Side-chain swaps in a minibinder against glycine cleavage system H protein

The binder covers a patch of strands and loops, edged by a helix, on the glycine cleavage system H protein from Basidiomycota. The patch mixes exposed valines and a phenylalanine with several acidic side chains. Nothing here is measured in a lab: structures and effects alike are computed predictions.

Target sequence: MSLRALARPVAAALRAPRFTAAPRVAGVRFGSTTRFSKDHEWVTYDDATKIGVVGITDYAQKALGDVVFVELPQEGTEVEEGESIGAVESVKAASDIYAPVSGVVEAINEALGDQPSLLNKSPEQDGWLAKIKVSDEGQFLALLDAEAYKAHCEGA

Starting binder, 68 residues: SLPAWYGTELYRNFRNAAEYLRRRYGGLVPDLDEYFREHVPDRASRREMRAAFKEWLREVRRRLEAAQ

Structure prediction before any mutation:
């Protein structure tokens, strides 16, 4: 099972938490915007640095259940949009992580090695997966904004 | 005579996951060290180790589902 396979939840689960335009990380919100893939990855992109922080949504972690292992790409790896770049193993399923944008992996969240449950506890903040130096900003701009992503999760 | 894979950070992460699962689900979770010693070559690649862990985890999932 991949994160793509999580696309069909029952409509009653559509009371997902409201998203802000950006995750509330360490006080920097100017120049950063958050967009979403249909595969339930979020990307918070800073157009000054060209760095996109990538994680899974709260919707995705609820569907996965207890996460026990996270496989992340290696720093310095060049990735292409749509490429499998890692995996999340939960008690219910194995799910691939797909690159929402092309670029070079600049950092990975090493804490997920020791504490994979951060994906359950703080998926949109402390549970970030990777930071990608984005090579094609158009790919980020093509991702879903918060309202479009909410509609996607609601079955629209 | 510990296998080469035993001392890797990758295997330590697998053991942490197995310990977490055992704390949550008890004896339904098979021993990871025994599984690896039985099925994984001493000088297994990272890919072989990941494949073995995924198979072990499939067995865990099977046991959890059967116990419901």
């Amino acid at each position: 099972m991949s994160l793509r396979a999580l696309a069909r939840p029952v409509a009653a689960a559509l009371r997902a938490p409201r998203f802000t335009a950006a995750p509330r990380v360490a006080g920097v919100r100017f120049g950063s915007t958050t967009r979403f893939s249909k595969d339930h990855e979020w990307v918070t992109y800073d157009d000054a640095t060209k760095i996109g922080v990538v994680g899974i949504t709260d919707y995705a972690q609820k569907a996965l259940g207890d996460v026990v292992f996270v496989e992340l790409p290696q720093e310095g790896t060049e990735v292409e949009e749509g490429e499998s770049i890692g995996a999340v193993e939960s008690v219910k399923a194995a799910s691939d992580i797909y690159a929402p944008v092309s670029g070079v992996v600049e950092a990975i969240n090493e804490a997920l090695g020791d504490q994979p449950s951060l994906l359950n506890k703080s998926p949109e903040q402390d549970g970030w997966l990777a930071k990608i130096k984005v090579s094609d900003e158009g790919q980020f701009l093509a991702l879903l904004d918060a309202e479009a992503y909410k509609a996607h999760c609601e079955g629209a | 005579s510990l296998p080469a894979w035993y001392g890797t950070e990758l295997y330590r992460n697998f053991r942490n996951a197995a310990e977490y699962l055992r704390r949550r689900y008890g004896g339904l979770v098979p021993d990871l060290d025994e599984y690896f010693r039985e099925h994984v070559p001493d000088r297994a690649s990272r890919r072989e180790m990941r494949a073995a862990f995924k198979e072990w985890l499939r067995e865990v999932r099977r046991r959890l589902e059967a116990a419901q």

The binder's helix 1 lies over target Val68 and Phe69, while its helix 3 runs past target Glu71 and Glu89 to the loop holding Val91. Each variant is built on the current lead, initially this starting design, and compared with it.

L57P is predicted to be very harmful to binding. Leu57, in helix 3, rests against target Val68 and Glu89, and with proline the binder has no reliable placement. Proline lacks the backbone NH that a helix needs, so it probably distorts the helix as well as removing the leucine's packing. The starting design stays.

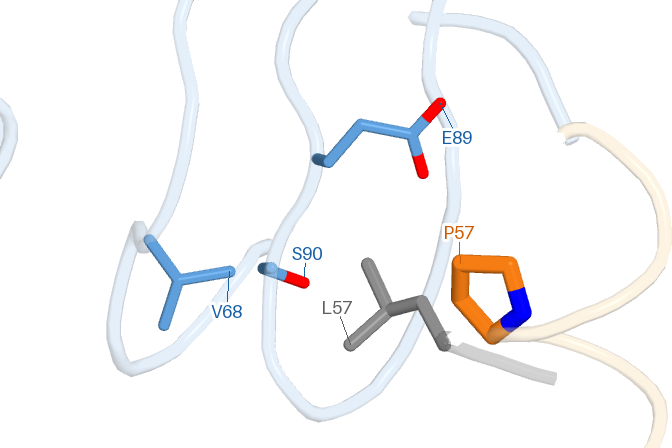
L57P overlaid on the earlier pose near target Val68, Glu89 and Ser90, with the old side chain gray, the new one orange and target residues blue. Only one of the repeated predictions is pictured each time, with dashes for its possible hydrogen bonds; only those that persist from model to model count as bonds in the text.

Y25F with L64I likely favors complex formation, and strongly. Tyr25 in helix 1 only grazes target Val91, whereas Phe25 packs against it. In helix 3, Ile64 brushes the same valine, where Leu64 has no lasting contact. A closer nonpolar fit around this valine may explain the gain, though neither swap is isolated. The variant becomes the current lead.

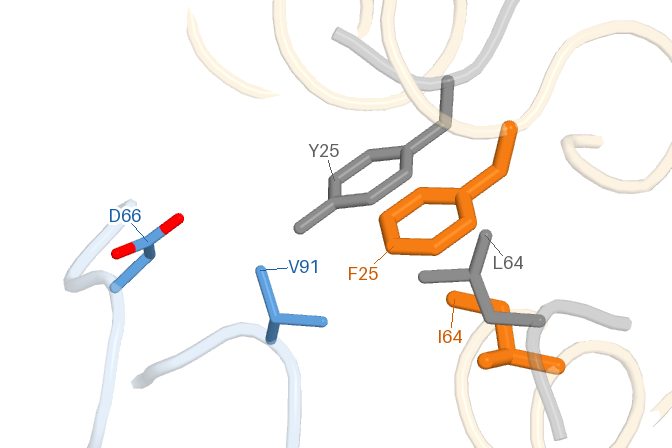
Y25F and L64I beside target Asp66 and Val91.

Under K54R and R62E, both in helix 3, the interface is expected to become much weaker. Lys54 forms a salt bridge with target Glu71, while Arg54 turns to target Glu89. Position 62 has no steady partner either way, and binder Glu9 is no longer near the like charge of target Asp114. These contacts do not readily explain so large a loss. Both swaps are dropped.

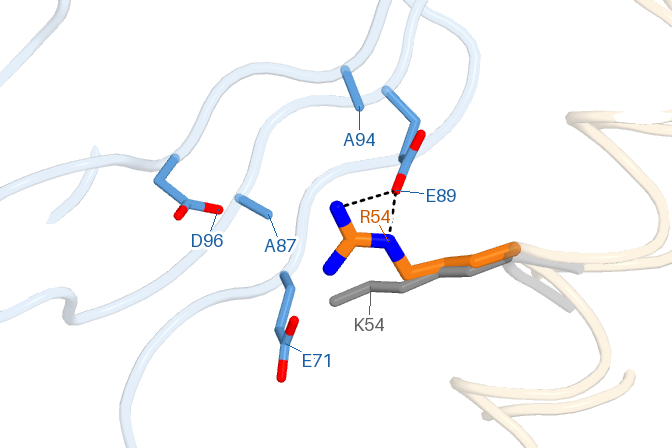
K54R among target Glu71, Ala87 and Glu89.

For binding to the target, L10I with A17V is computed to be severely harmful. In helix 1, Leu10 lies against target Phe69 and Ala17 against target Val68; the variant yields no trustworthy complex. Both new side chains branch close to the backbone, which suits helices less well and may crowd a tight fit. Neither is kept.

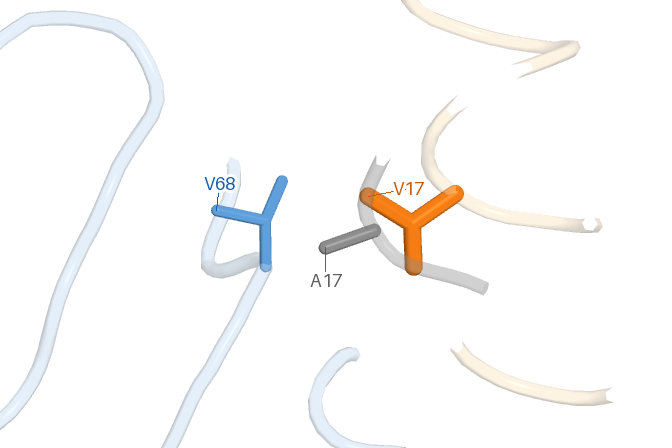
A17V next to target Val68.

F14M with E19R likely favors complex formation. Met14 in helix 1 packs against target Phe69, as Phe14 does, and position 19 stays clear of the target. Binder Glu9 now sits near target Glu110 instead of Asp114, and binder Tyr20 stops packing against target Asp66. Flexible methionine may fit the ring better, or the added positive charge may suit the acidic surface. Both swaps join the current lead.

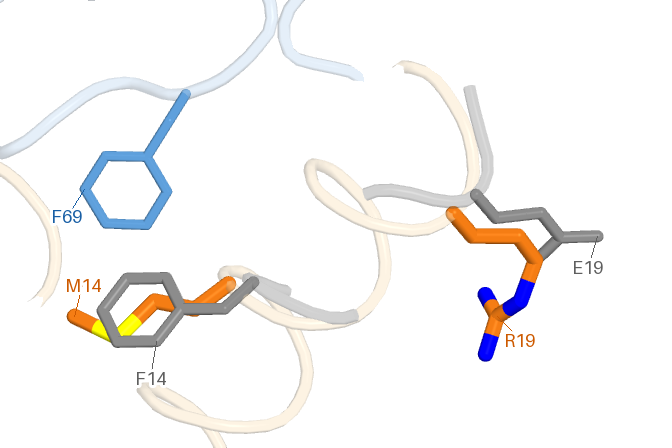
F14M and E19R, shown with target Phe69.

With E9K and R50W, the modelled interface becomes weaker. Lys9 turns a like-charge approach to target Glu110 into a salt bridge. In helix 3, Trp50 gives up arginine's salt bridge to target Glu71 for a hydrogen bond and spreads over target Phe69, Glu71 and Glu89. These contacts look favorable and leave the decline unexplained. The current lead stands.

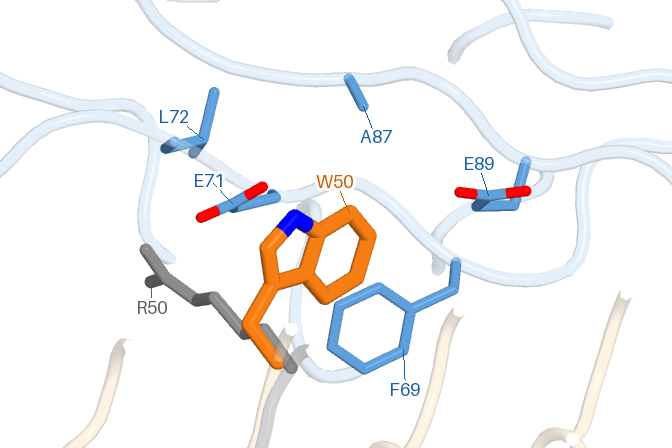
R50W near target Phe69, Glu71 and Glu89.

R50L alone is predicted to benefit binding. Leu50 loses the salt bridge to target Glu71 but still packs against that residue and also reaches target Phe69. Binder Lys54 takes over the bridge, and binder Arg46 gains a hydrogen bond to the backbone of target Leu72. Leucine plausibly extends the nonpolar cover of the phenylalanine while its neighbors handle the polar contacts. This is the new current lead.

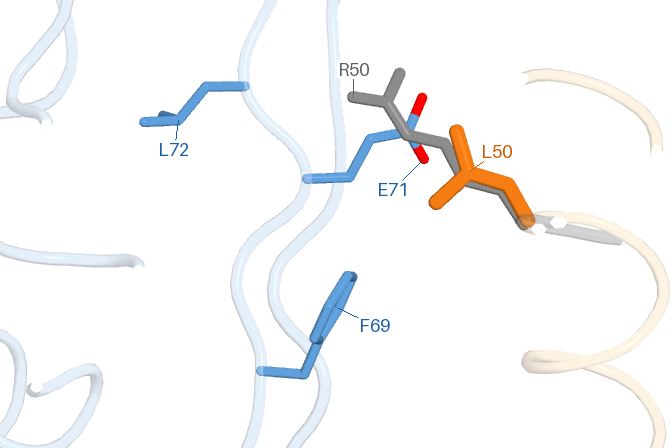
R50L near target Phe69, Glu71 and Leu72.

R61L likely disfavors complex formation to a large degree. Arg61, late in helix 3, pairs with target Glu89, hydrogen-bonds to the backbone of target Ser90, Val91 and Ala93, and lies along Val91, Lys92 and Ala93. Leu61 retains only the Ala93 packing. The loss probably reflects arginine's guanidinium group, which offers a charge and several hydrogen-bond donors at once. Arg61 stays.

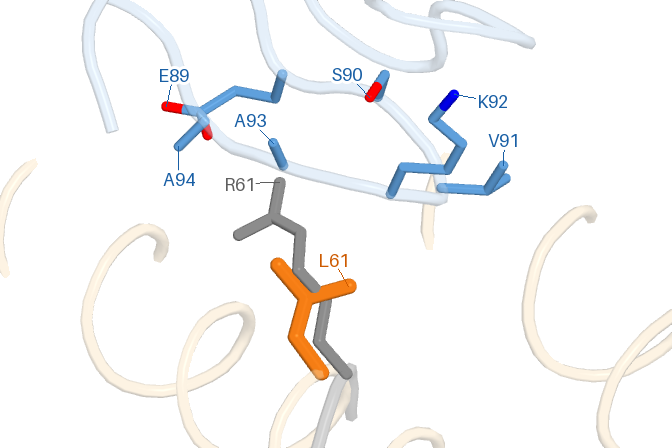
R61L beside the target stretch from Glu89 to Ala94.

Under R46M, the interface is expected to become neither stronger nor weaker. Arg46 in helix 3 bonds to the backbone of target Leu72 and leans on target Gln74, while Met46 merely skims Gln74. These edge contacts seem to add little, perhaps because water satisfies the same groups. The swap is not carried forward.

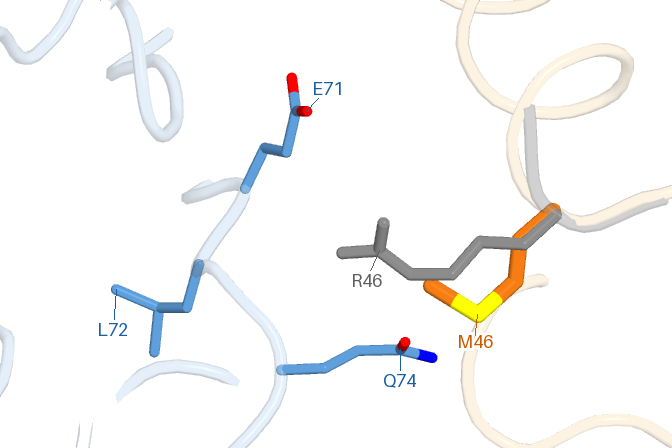
R46M near target Glu71, Leu72 and Gln74.

For predicted binding, R24Y with K54I is very harmful. Two salt bridges disappear, from Arg24 in helix 1 to target Asp66 and from Lys54 to target Glu71. Tyr24 finds no steady partner, and Ile54 hardly reaches target Glu89. Losing partners for two acids is a plausible cost, though each swap's share is unknown. Both are set aside.

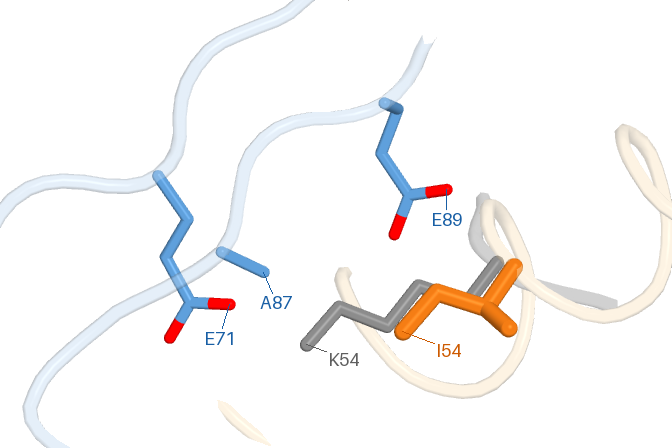
K54I among target Glu71, Ala87 and Glu89.

A17E with L57F likely works strongly against complex formation. In the current lead, Ala17 meets target Val68 and Leu57 meets target Glu89; the variant cannot be placed with confidence. Glutamate may push a charge against a nonpolar spot, and phenylalanine may be too bulky for the leucine's space. The current lead is unchanged.

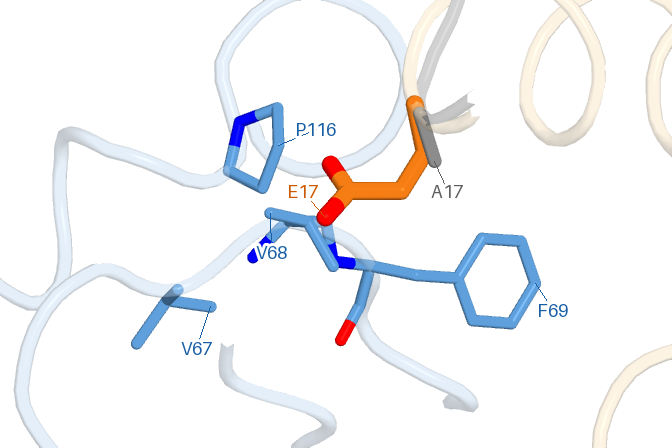
A17E overlaid on the earlier pose near target Val67, Val68, Phe69 and Pro116.

Under Y20M and L21I, both in helix 1, the computed interface weakens. Met20 keeps tyrosine's contact with target Val68 but loses its hydrogen bond to target Asp66. Leu21 lightly touches target Val68 and Val91, whereas Ile21 settles on Val68 alone, and binder Arg61 stops packing against Val91. Either the missing bond or the thinner cover of that valine could be responsible. Neither swap is retained.

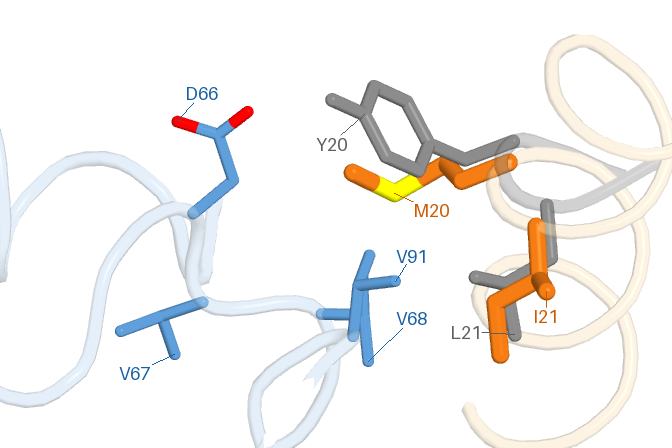
Y20M and L21I near target Asp66, Val68 and Val91.

E9P with K54R is predicted to be inconsequential for binding. Pro9 removes the acid near target Glu110 and makes no lasting contact, while Arg54 preserves the salt bridge to target Glu71. Proline is probably tolerated because it falls early in helix 1, where a backbone NH is less needed. The current lead stays.

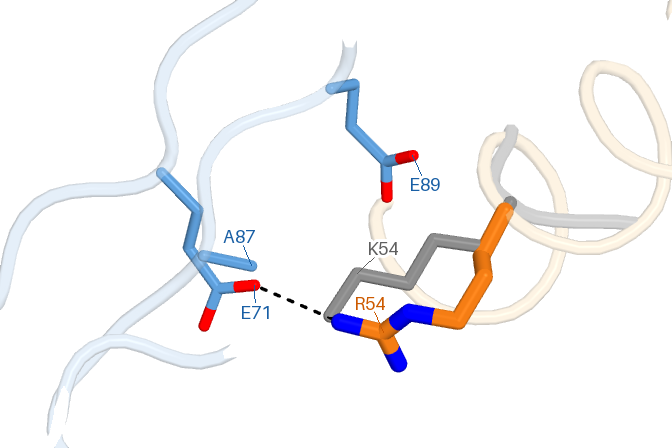
K54R, from the variant that also carries E9P, with target Glu71, Ala87 and Glu89.

L21S with R46V likely disfavors complex formation by a wide margin. Ser21 just brushes target Val68 and loses leucine's touch on target Val91, while Val46 loses target Leu72 and Gln74. Binder Tyr20 gains packing against target Asp66 and Val91, but binder Arg61 loses its packing on that valine. Since position 46 tolerates methionine, suspicion falls on the small, polar serine, although valine could also unsettle helix 3. Both swaps are dropped.

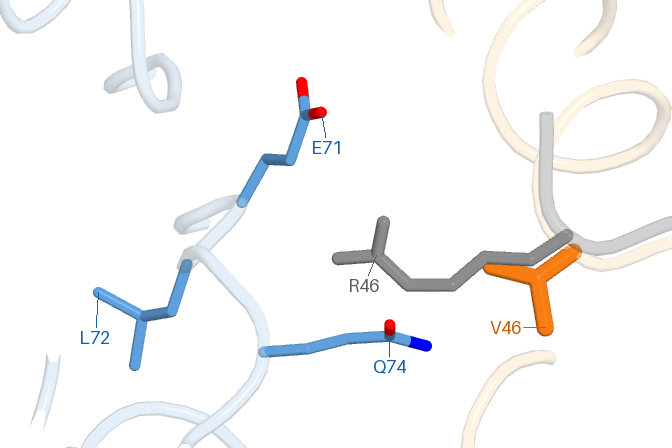
R46V near target Glu71, Leu72 and Gln74.

With R61I, the interface is expected to become far weaker. Ile61 only skims target Ser90 through Ala93, without arginine's salt bridge or backbone hydrogen bonds, and binder Leu10 comes off target Phe69. As with leucine, a nonpolar side chain apparently cannot replace that polar network. Arg61 is retained.

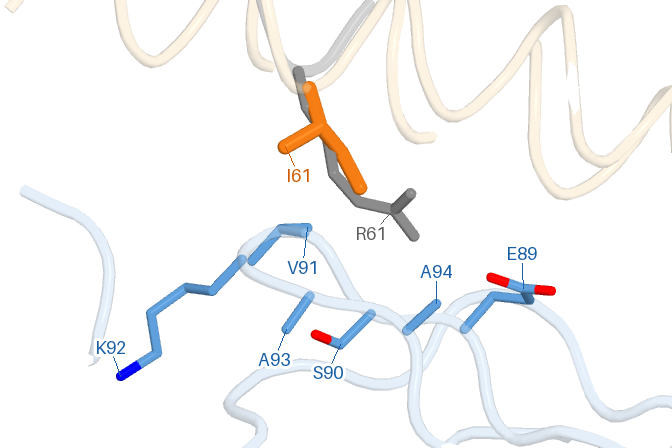
R61I beside the target stretch from Glu89 to Ala94.

K54R alone is inconsequential for modelled binding. Arg54 bridges to both target Glu71 and Glu89, where lysine reaches only Glu71, so either positive side chain seems sufficient. This points to R62E in the earlier K54R and R62E pair, perhaps through added negative charge, although that variant also differs at positions 14, 19 and 50. Lys54 stays.

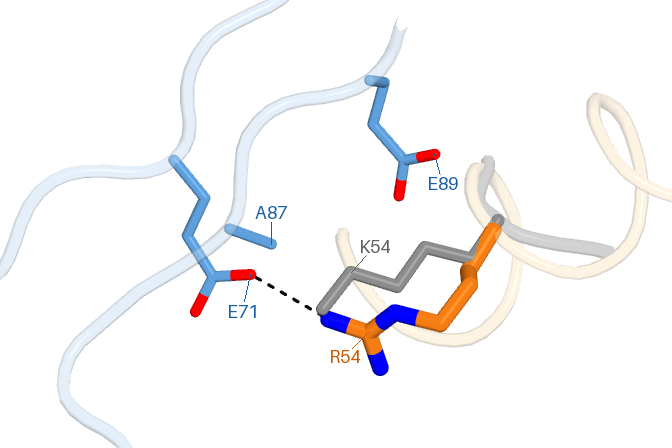
K54R alone, with target Glu71, Ala87 and Glu89.

Y20T with L21M likely leaves complex formation unaffected. Thr20 keeps the packing against target Val68 without the hydrogen bond to target Asp66, and Met21 rests on target Val91, which leucine only grazes. The bond may be dispensable, or the methionine may offset its loss. The current lead holds.

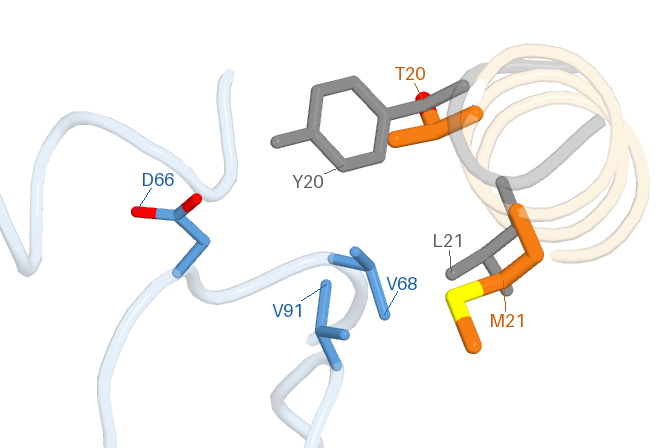
Y20T and L21M near target Asp66, Val68 and Val91.

The best design overall carries F14M, E19R, Y25F, R50L and L64I. Its interface is confidently modelled, and its predicted binding is far better than that of the starting design.

Final sequence: SLPAWYGTELYRNMRNAARYLRRRFGGLVPDLDEYFREHVPDRASRREMLAAFKEWLREVRRRIEAAQ

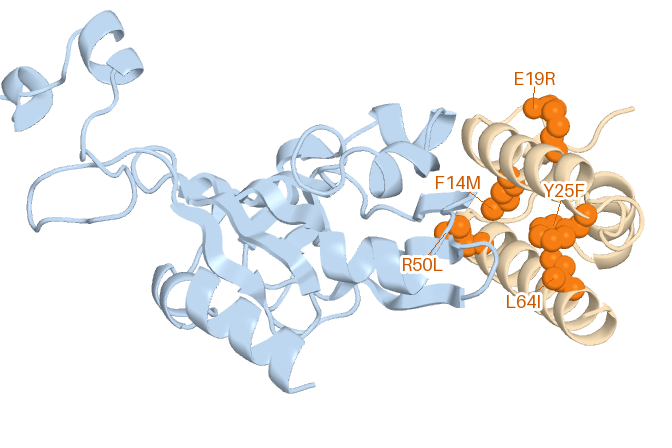
The whole final complex, with the target pale blue, the binder pale orange and side chains that differ from the start as orange spheres.

The predictions favor a nonpolar center on the binder: Leu10, Met14, Leu50 and Phe53 around target Phe69, a small Ala17 against target Val68, and Phe25 with leucine or methionine at position 21 near target Val91. Around it they favor positive side chains facing the target's acids. The clearest case is binder Arg61, which engages target Glu89 and the adjoining backbone. Binder Arg24 opposite target Asp66, and lysine or arginine at 54 opposite target Glu71, appear to matter at least jointly. Binder positions 20 and 46 allow some variation.

The predictions argue against proline in place of binder Leu57 and aliphatic replacements for Arg61. On the less certain evidence of paired swaps, they also discourage larger residues at 17, serine or isoleucine at 21, bulky aromatics at 50 or 57, and an acid at 62.